# Side-chain preferences of an antibody Fv against a DUF4176 domain-containing protein

The target was a DUF4176 domain-containing protein from Lactobacillales.

Target sequence: MVESKQLLPLGSIVLLEEGLQKLIIVGRGAIYRDQVTQEEVFADYMGAIYPIGVNPETTIFFQNENIDRVIFRGFSDEEEERFMEVYGKWEQELTISKKRPE

Starting Fv, numbered sequentially along each chain: VH: QVQLQQSGPGLVKPSQTLSLTCGISGDSASITGSIWNWLRQSPSRGLEWLGRTFYNGVWINDYAVSMKSRITINPDTSRNQFSLQLNSVTPEDTAVYYCARNKPESIYGGRSYFDVWGRGTLVTVSS VL: QSVLTQPPSASGTPGQRVTISCSGSSSIRDNTKFNWYQQVPGKPPKLLIYYNNKRPSGVSDRFSGSKSGTSASLAISGLQSEDEADYYCEAYDRSVHSYVFGGGTKLTVL

Structure prediction before any mutation:
């Protein structure tokens, strides 16, 4: 997939490939500094440990491609639909490299 | 160091159920901390992954598509072991069966590889 | 039609360098991580290379791995008689949610 076509809603719970820990999606379209490359990169999702929640020390950034399984799909309504339209335009104009999965 | 001890019968009649057990021992050998797999190897099919079990608050099983109608993998936390049941076997199920551990880079995910293997159990399906 | 294709055999003389290829089908993604296993007859497979090019503790640096696109290569330098074994590549195939292995390469040391 070249373009992001559909993100999971906030509050979705997932497992990543080969992962044992359930993660809850708390952010989307995150820009962060990759600790290995020291470059700013873009990630589809910011996740937190389920059921603990957001903790700066345990926040996990990942892409759609990293997701192995969706355990729970979060709430979605008309606001989510509008957000996804704006997000799609923003992502297409993004100049920061998307971190490739794994 | 983790060690895997396999047990189970080496001869099974066609149409019956193949049953094998893999015991887990050694330092830090917790069944809930890793991903546990069954594989098999035969001259005609080579190495084949059959399925896995792992714990994330509940036990989750993933089976190869070709096997999912016949296979069950069961963890047993009280005995620190996990088992394989394969129903309705035929002579094509004759193989050396292995249990193996995946070692992910982190509990959140990442790369995986089979770092610990059992010694193997030859199972022959024949009348 | 195999997802991972290896040559069925390879050979070399002591001291030589030998490479074993592993070609991925179209179902193998370009970010796939390849693992390699050595199997001596009568024994289970043993992890030799993980994550394309990393060696576990206890594996000689004569073994190295590399990846180009959806293909992987195992190199054995300074070939020794105990290197005579079967070698398997392995990867996760996301299209069928399964680990897949190559057919194996029997290495003969002449």
């Amino acid at each position: 997939m070249v373009e992001s076509k559909q993100l999971l809603p906030l509050g979705s719970i997932v497992l990543l490939e080969e992962g044992l820990q359930k993660l809850i999606i708390v952010g989307r379209g995150a820009i962060y500094r990759d600790q290995v490359t020291q470059e700013e990169v873009f990630a589809d999702y910011m996740g937190a440990i389920y059921p603990i929640g957001v903790n700066p020390e345990t926040t996990i950034f990942f892409q759609n491609e990293n997701i192995d399984r969706v355990i729970f799909r979060g709430f979605s309504d008309e606001e989510e639909e509008r957000f996804m339209e704006v997000y799609g335009k923003w992502e297409q104009e993004l100049t920061i490299s998307k971190k490739r999965p794994e | 160091q983790v060690q895997l001890q396999q047990s189970g019968p080496g001869l099974v009649k066609p149409s019956q159920t193949l049953s094998l057990t893999c015991g887990i021992s050694g330092d830090s050998a917790s069944i809930t901390g890793s991903i546990w797999n069954w594989l098999r190897q035969s001259p005609s099919r080579g190495l084949e992954w059959l399925g896995r079990t792992f714990y994330n608050g509940v036990w989750i099983n993933d089976y190869a598509v070709s096997m999912k109608s016949r296979i069950t993998i069961n963890p047993d936390t009280s005995r620190n072991q996990f088992s394989l049941q394969l129903n309705s076997v035929t002579p094509e199920d004759t193989a050396v069966y292995y249990c193996a551990r995946n070692k992910p880079e982190s509990i959140y995910g990442g790369r995986s590889y089979f770092d610990v293997w059992g010694r193997g159990t030859l199972v022959t399906v024949s009348s | 039609q195999s997802v991972l294709t290896q040559p069925p055999s390879a050979s070399g003389t002591p001291g030589q360098r030998v490479t074993i290829s592993c070609s991925g089908s179209s179902s193998i993604r370009d970010n796939t991580k390849f693992n390699w296993y050595q199997q001596v007859p009568g024994k289970p497979p043993k992890l030799l290379i993980y994550y394309n090019n990393k060696r576990p503790s206890g594996v000689s640096d004569r073994f190295s791995g590399s990846k180009s696109g959806t293909s992987a290569s195992l190199a054995i330098s300074g070939l020794q008689s105990e290197d005579e074994a079967d070698y398997y590549c392995e990867a996760y195939d996301r299209s069928v949610h399964s680990y897949v292995f190559g057919g194996g390469t029997k290495l003969t040391v002449l």

The structures and effects on binding described here came from prediction rather than measurement, and are at best reasonable guesses.

## The heavy and light CDR loops

The first variant combined heavy Y55R, heavy G57P and light N31S, and was expected to hurt binding. Light N31 had hydrogen-bonded to the backbone of target P101, which the shorter serine might not reach. In CDR-H2, heavy Y55 had no consistent partner and heavy G57 only grazed target K22, although proline could have strained that loop. The variant could not be placed reliably on the target, so these explanations remained conjecture.

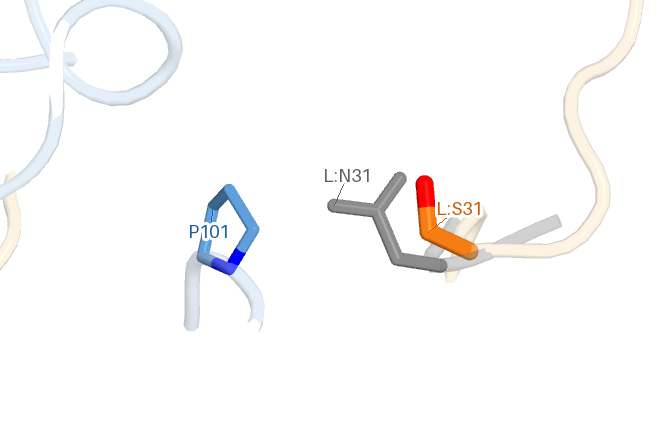
Light N31S near target P101, overlaid on the earlier pose, with the old side chain gray, the new one orange and target residues blue. Throughout, dashed lines are the polar contacts of just the one model drawn; the text follows the consensus of the predictions, so the two can differ.

Heavy I35W and S112G, together with light N31T and R94Q, were also expected to hurt. Heavy I35 had rested against target L20, where tryptophan would need much more room. Glycine removed the heavy S112 hydroxyl that bonded to target E18, and glutamine removed the charge that paired light R94 with target E17. No dependable pose emerged to distinguish these losses.

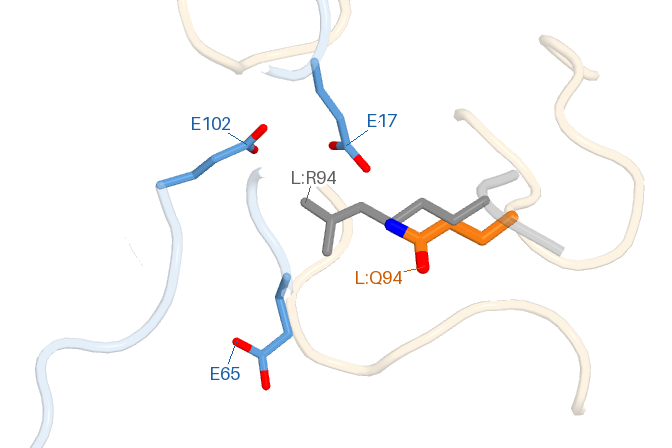
Light R94Q overlaid on the earlier pose, with target E17, E65 and E102.

Variant 3 carried heavy Y55L and I107T with light K33V and Y99H, and the expected effect was to hurt binding. Heavy I107 had made backbone hydrogen bonds with target L20 and Q21 while its side chain lay against Q21. Threonine could in principle keep those bonds, but offered less nonpolar surface. Light K33V removed a salt bridge to target E102, and light Y99H altered a hydrogen-bond partner of target E18. The resulting complex was too uncertain to interpret.

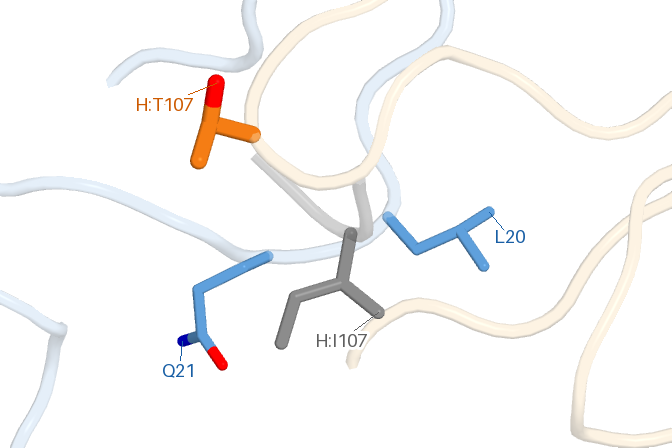
Heavy I107T overlaid on the earlier pose, beside target L20 and Q21.

## Around target L20 and Q21

Changing the heavy chain alone, through F54H, P104L and I107M, was expected to hurt. Heavy F54 had covered target L15 and L20, a nonpolar surface probably less suited to histidine. Methionine put a flexible side chain in place of branched heavy I107, and leucine removed the backbone restraint of heavy P104, which had only brushed target E18. The binding mode was left unresolved.

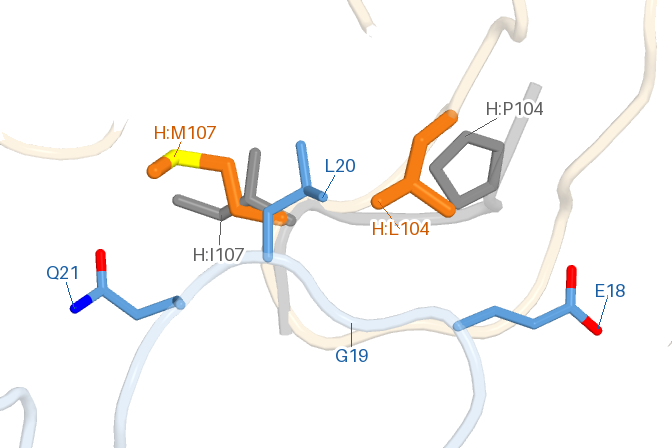
Heavy I107M and P104L with target E18, G19, L20 and Q21.

The fifth variant, heavy G33A, Y55V and Y108F with light D30Y, was expected to hurt as well. Heavy Y108 in CDR-H3 had lain against target Q21, I49 and I60, and phenylalanine kept its ring but not its hydroxyl. Light D30Y gave up a salt bridge to target R100, while heavy G33A added a methyl group close to target L20. With no trustworthy pose to assign blame, the starting design remained the running best.

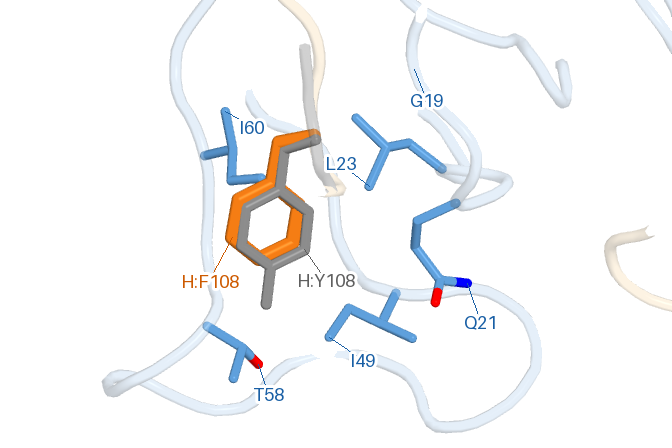
Heavy Y108F among target Q21, L23, I49 and I60.

Heavy I35V and F54Y were next combined with light R94Q and Y99K, a set expected to help. The pose shifted. Heavy V35 still met target L20, and heavy Y54 kept its ring against that leucine while gaining a hydrogen bond to its backbone, though it no longer lay against target L15. In CDR-L3, light K99 formed a salt bridge with target E18 in place of the tyrosine's hydrogen bond. Light Q94 gave up the bridge to target E17 and settled against target D68.

Elsewhere, heavy N56 exchanged its bond to target K22 for bonds to Q21 and the L20 backbone, and light R29 bonded to the backbone of target E65. Like-charge approaches of heavy R52 to target R69 and heavy D62 to target D68 disappeared. The gain may therefore have reflected the new pose as much as any one side chain. All four substitutions were carried forward, making variant 6 the running best.

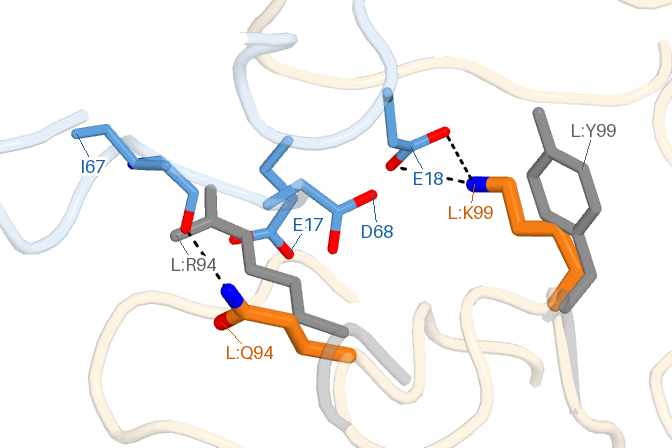
Light R94Q and Y99K with target E17, E18, I67 and D68, the old binder overlaid on the new pose.

On this background, heavy P104F, G109R and G110R were expected to hurt severely. Heavy G109 had skimmed target L16 through G19, and heavy G110 had bonded backbone to backbone with target E17. Arginine might seem a good match for this acidic stretch, but so close an approach probably depended on the small size and flexibility of glycine. Phenylalanine added further bulk near target L20, and no credible pose was found.

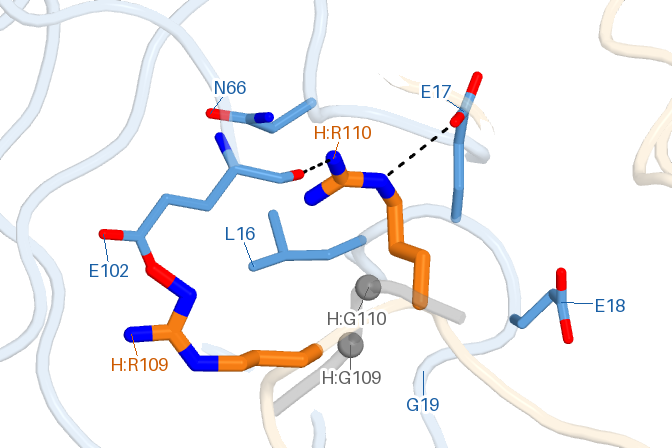
Heavy G110R and G109R beside target L16, E17, E18 and G19.

Variant 8 introduced heavy N56D, heavy Y108D and light N31R, and was expected to hurt. Aspartate at heavy 56 lacked the amide hydrogens with which asparagine could donate bonds to target L20 and Q21. At heavy 108 it put a charge where a ring had covered target I49 and I60, which is usually costly. Light N31 had been only marginally in contact with target P101 and E102. None of the new side chains could be positioned with confidence.

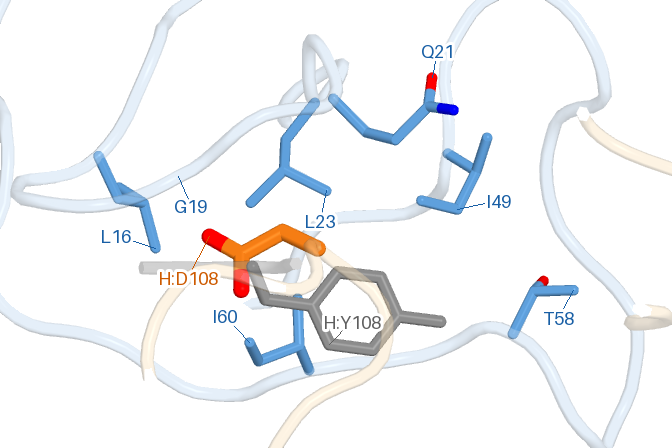
Heavy Y108D with target Q21, L23, I49 and I60.

## The acidic residues and the CDR-H3 tip

Heavy I107S and S112H with light Y92K and H97D were expected to hurt by a wide margin. Light Y92 had spanned target E17, E18 and D68, and both it and light H97 had hydrogen-bonded to D68. Aspartate at light 97 would probably repel that carboxylate, despite the nearby target R69. The heavy substitutions shrank a side chain beside target L20 and enlarged the partner of target E18. The prediction did not settle on a pose.

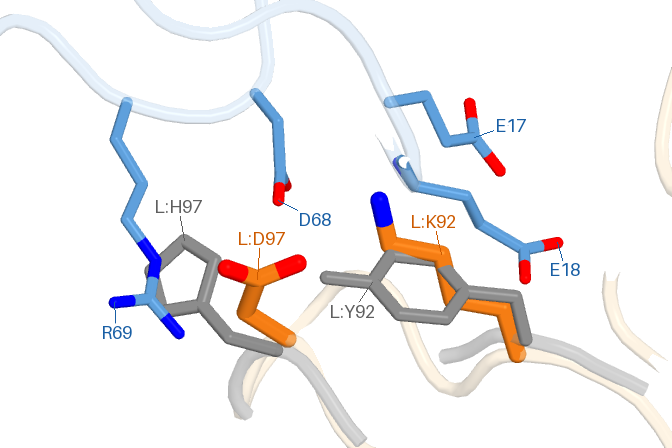
Light Y92K and H97D overlaid on the earlier pose, with target E17, E18, D68 and R69.

Combining heavy P104L, heavy Y108F and light N31R was expected to hurt, and here the prediction showed a displaced pose. Light R31 gained a salt bridge to target E17, and heavy I107 reached target I60. However, heavy F108 left target Q21, I49 and I60 for L16, and heavy L104 found no lasting partner. Target L20 lost its contact with heavy V35 and its backbone bonds to heavy N56 and I107. The new charge pair apparently did not compensate for the looser hold on L20.

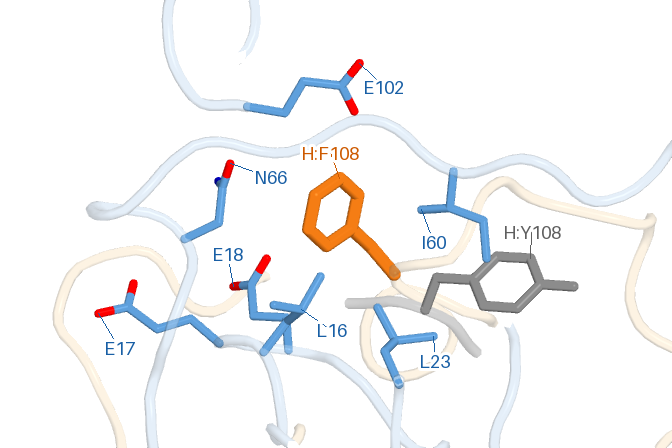
Heavy Y108F with target L16, E17, L23 and I60.

The pair heavy Y108M and light H97Y was expected to hurt. Methionine was hydrophobic enough for target I49 and I60 but lacked the flat face of tyrosine. At light 97, a larger ring replaced the histidine that had fitted against target D68 and R69. The docking was too doubtful to show which mattered.

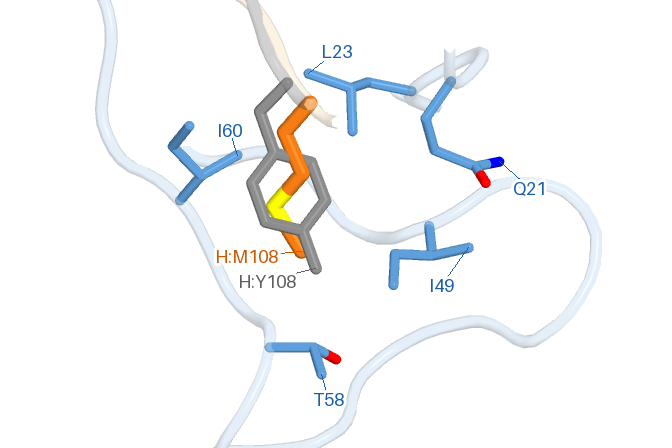
Heavy Y108M near target Q21, L23, I49 and I60.

For heavy S112A with light R29F, the expectation was that binding would be badly hurt. Alanine could not reproduce the serine's hydrogen bond to target E18. Phenylalanine could supply neither the arginine's salt bridge to target E17 nor its bond to the backbone of target E65. No reliable complex was obtained, plausibly because acidic residues were left without polar partners.

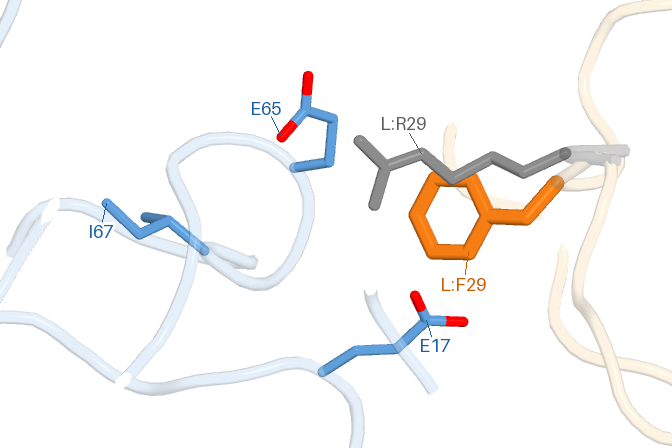
Light R29F overlaid on the earlier pose, with target E17, E65 and I67.

Light H97Y returned alongside light K99V in a variant expected to hurt greatly. Valine removed the salt bridge to target E18, while tyrosine again altered the contact with target D68. The larger penalty than in variant 11 suggested that the lysine mattered, though neither variant gave a usable pose or isolated it.

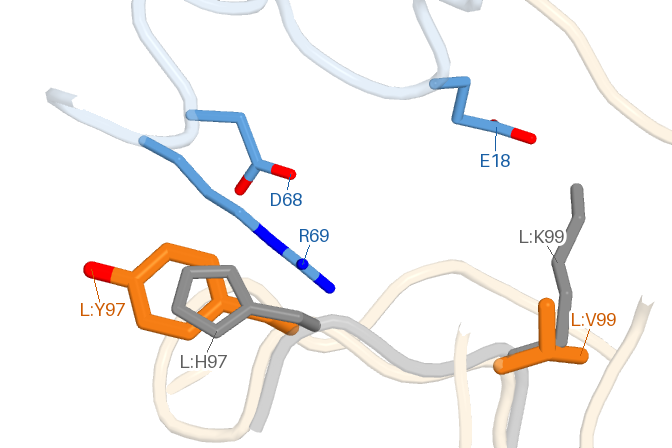
Light H97Y and K99V overlaid on the earlier pose, with target E18, D68 and R69.

Variant 14 comprised heavy V35G, R52Y, Y108W and S112P, and was expected to hurt substantially. Glycine stripped away a contact with target L20, tryptophan enlarged the ring facing target I49 and I60, and proline removed the hydroxyl serving target E18 while constraining CDR-H3. Heavy R52 had only brushed target G19 and L20. The variant's placement on the target was undetermined.

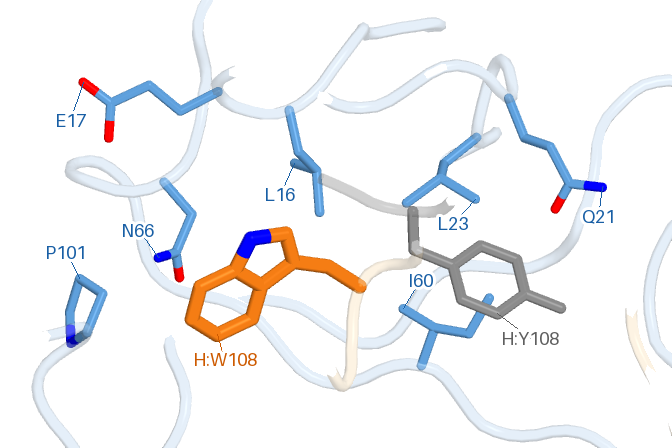
Heavy Y108W with target L16, Q21, L23 and I60.

Heavy Y108S with heavy S112Y, in effect an exchange of side chains, was expected to hurt markedly. Serine was probably too small to cover target I49 and I60, and tyrosine probably too long to bond to target E18 from the same position. Again no convincing pose resulted, and variant 6 stayed the running best.

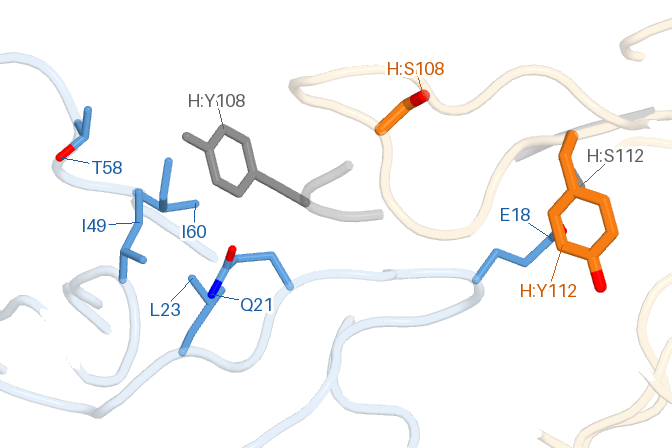
Heavy Y108S and S112Y overlaid on the earlier pose, with target E18, Q21, I49 and I60.

## The CDR-H3 flanks and the light-chain rim

Heavy P104V and R111G with light N31S were expected to help. Valine rested against target L20, which proline had only grazed. Heavy I107 now also met L20, and heavy Y108 extended its contacts to target L23. Since leucine and phenylalanine at heavy 104 had appeared only in poorer variants, a compact branched residue may have fitted best. Heavy G111 remained at the fringe of target E18 and light S31 at the fringe of target E17, P101 and E102, so their contacts explained little. All three substitutions entered the running best, including light N31S, which had earlier been part of an unfavorable set.

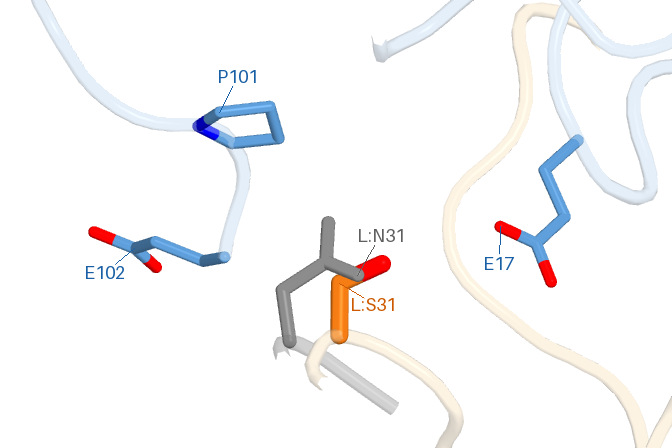
Light N31S near target E17, P101 and E102.

Adding heavy E105K and light Q94K to that design was expected to help. Light Q94 had hydrogen-bonded to the side chain and backbone of target D68. Lysine gave up those bonds but stayed against D68, formed a salt bridge with target E17 and bonded to the backbones of target E65 and I67, while light R29 lost its own bond to the I67 backbone. A long cationic side chain seemed well suited to this cluster of carboxylate and carbonyl groups. Heavy 105 had no persistent contact before or after, although its charge reversal might have favored an acidic surface. Both substitutions were kept.

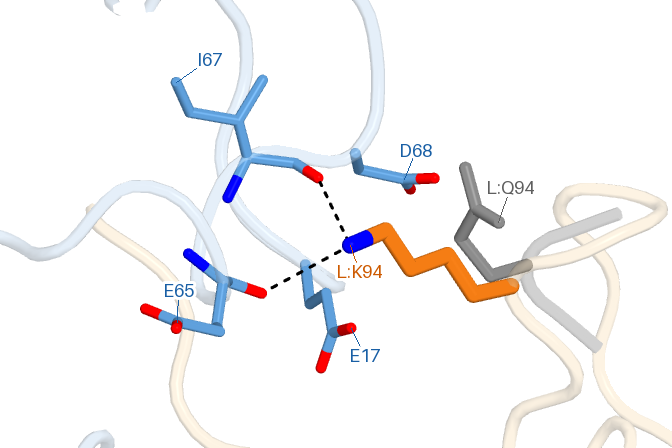
Light Q94K with target E17, E65, I67 and D68.

## What the target favors

Variant 17 was the best design overall. It differed from the start by heavy I35V, F54Y, P104V, E105K and R111G and by light N31S, R94K and Y99K. Its predicted binding was far better than that of the starting design, with moderate confidence in the interface.

Final sequences: VH: QVQLQQSGPGLVKPSQTLSLTCGISGDSASITGSVWNWLRQSPSRGLEWLGRTYYNGVWINDYAVSMKSRITINPDTSRNQFSLQLNSVTPEDTAVYYCARNKVKSIYGGGSYFDVWGRGTLVTVSS VL: QSVLTQPPSASGTPGQRVTISCSGSSSIRDSTKFNWYQQVPGKPPKLLIYYNNKRPSGVSDRFSGSKSGTSASLAISGLQSEDEADYYCEAYDKSVHSKVFGGGTKLTVL

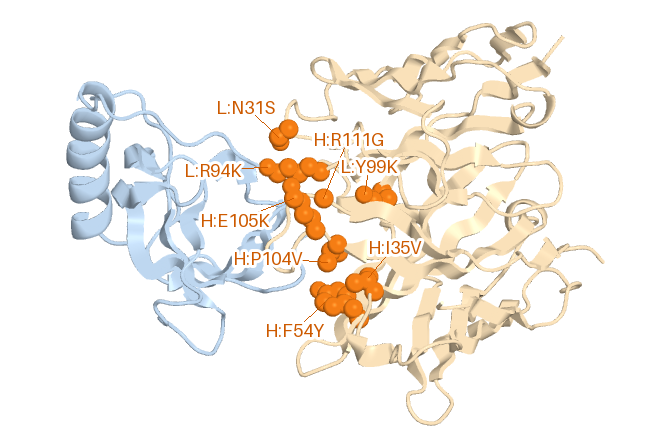
The final complex, with the target pale blue, the binder pale orange and side chains that differ from the start as orange spheres.

The predictions favored enclosing target L20 with compact branched residues at heavy 35, 104 and 107, and with a tyrosine at heavy 54 that could also bond to its backbone. Heavy N56 provided an amide for target Q21, and heavy Y108 covered target Q21, L23, I49 and I60. Backbone bonds from heavy I107 and G110 held CDR-H3 against the target loop from E17 to Q21, probably aided by glycine at heavy 109 and 110.

On the acidic side, the predictions favored positive charges and hydrogen-bond donors: light R29 and K94 for target E17 and the E65 backbone, light K99 and the small heavy S112 for target E18, and light Y92 and H97 for target D68.

They disfavored bulk at the CDR-H3 glycines, acidic or nonpolar replacements facing the target's carboxylates, and new charge pairs gained at the expense of target L20. Every variant that replaced heavy I107, Y108 or S112 was expected to hurt. Because substitutions were always made in combination, these preferences applied more securely to groups of residues than to any single position.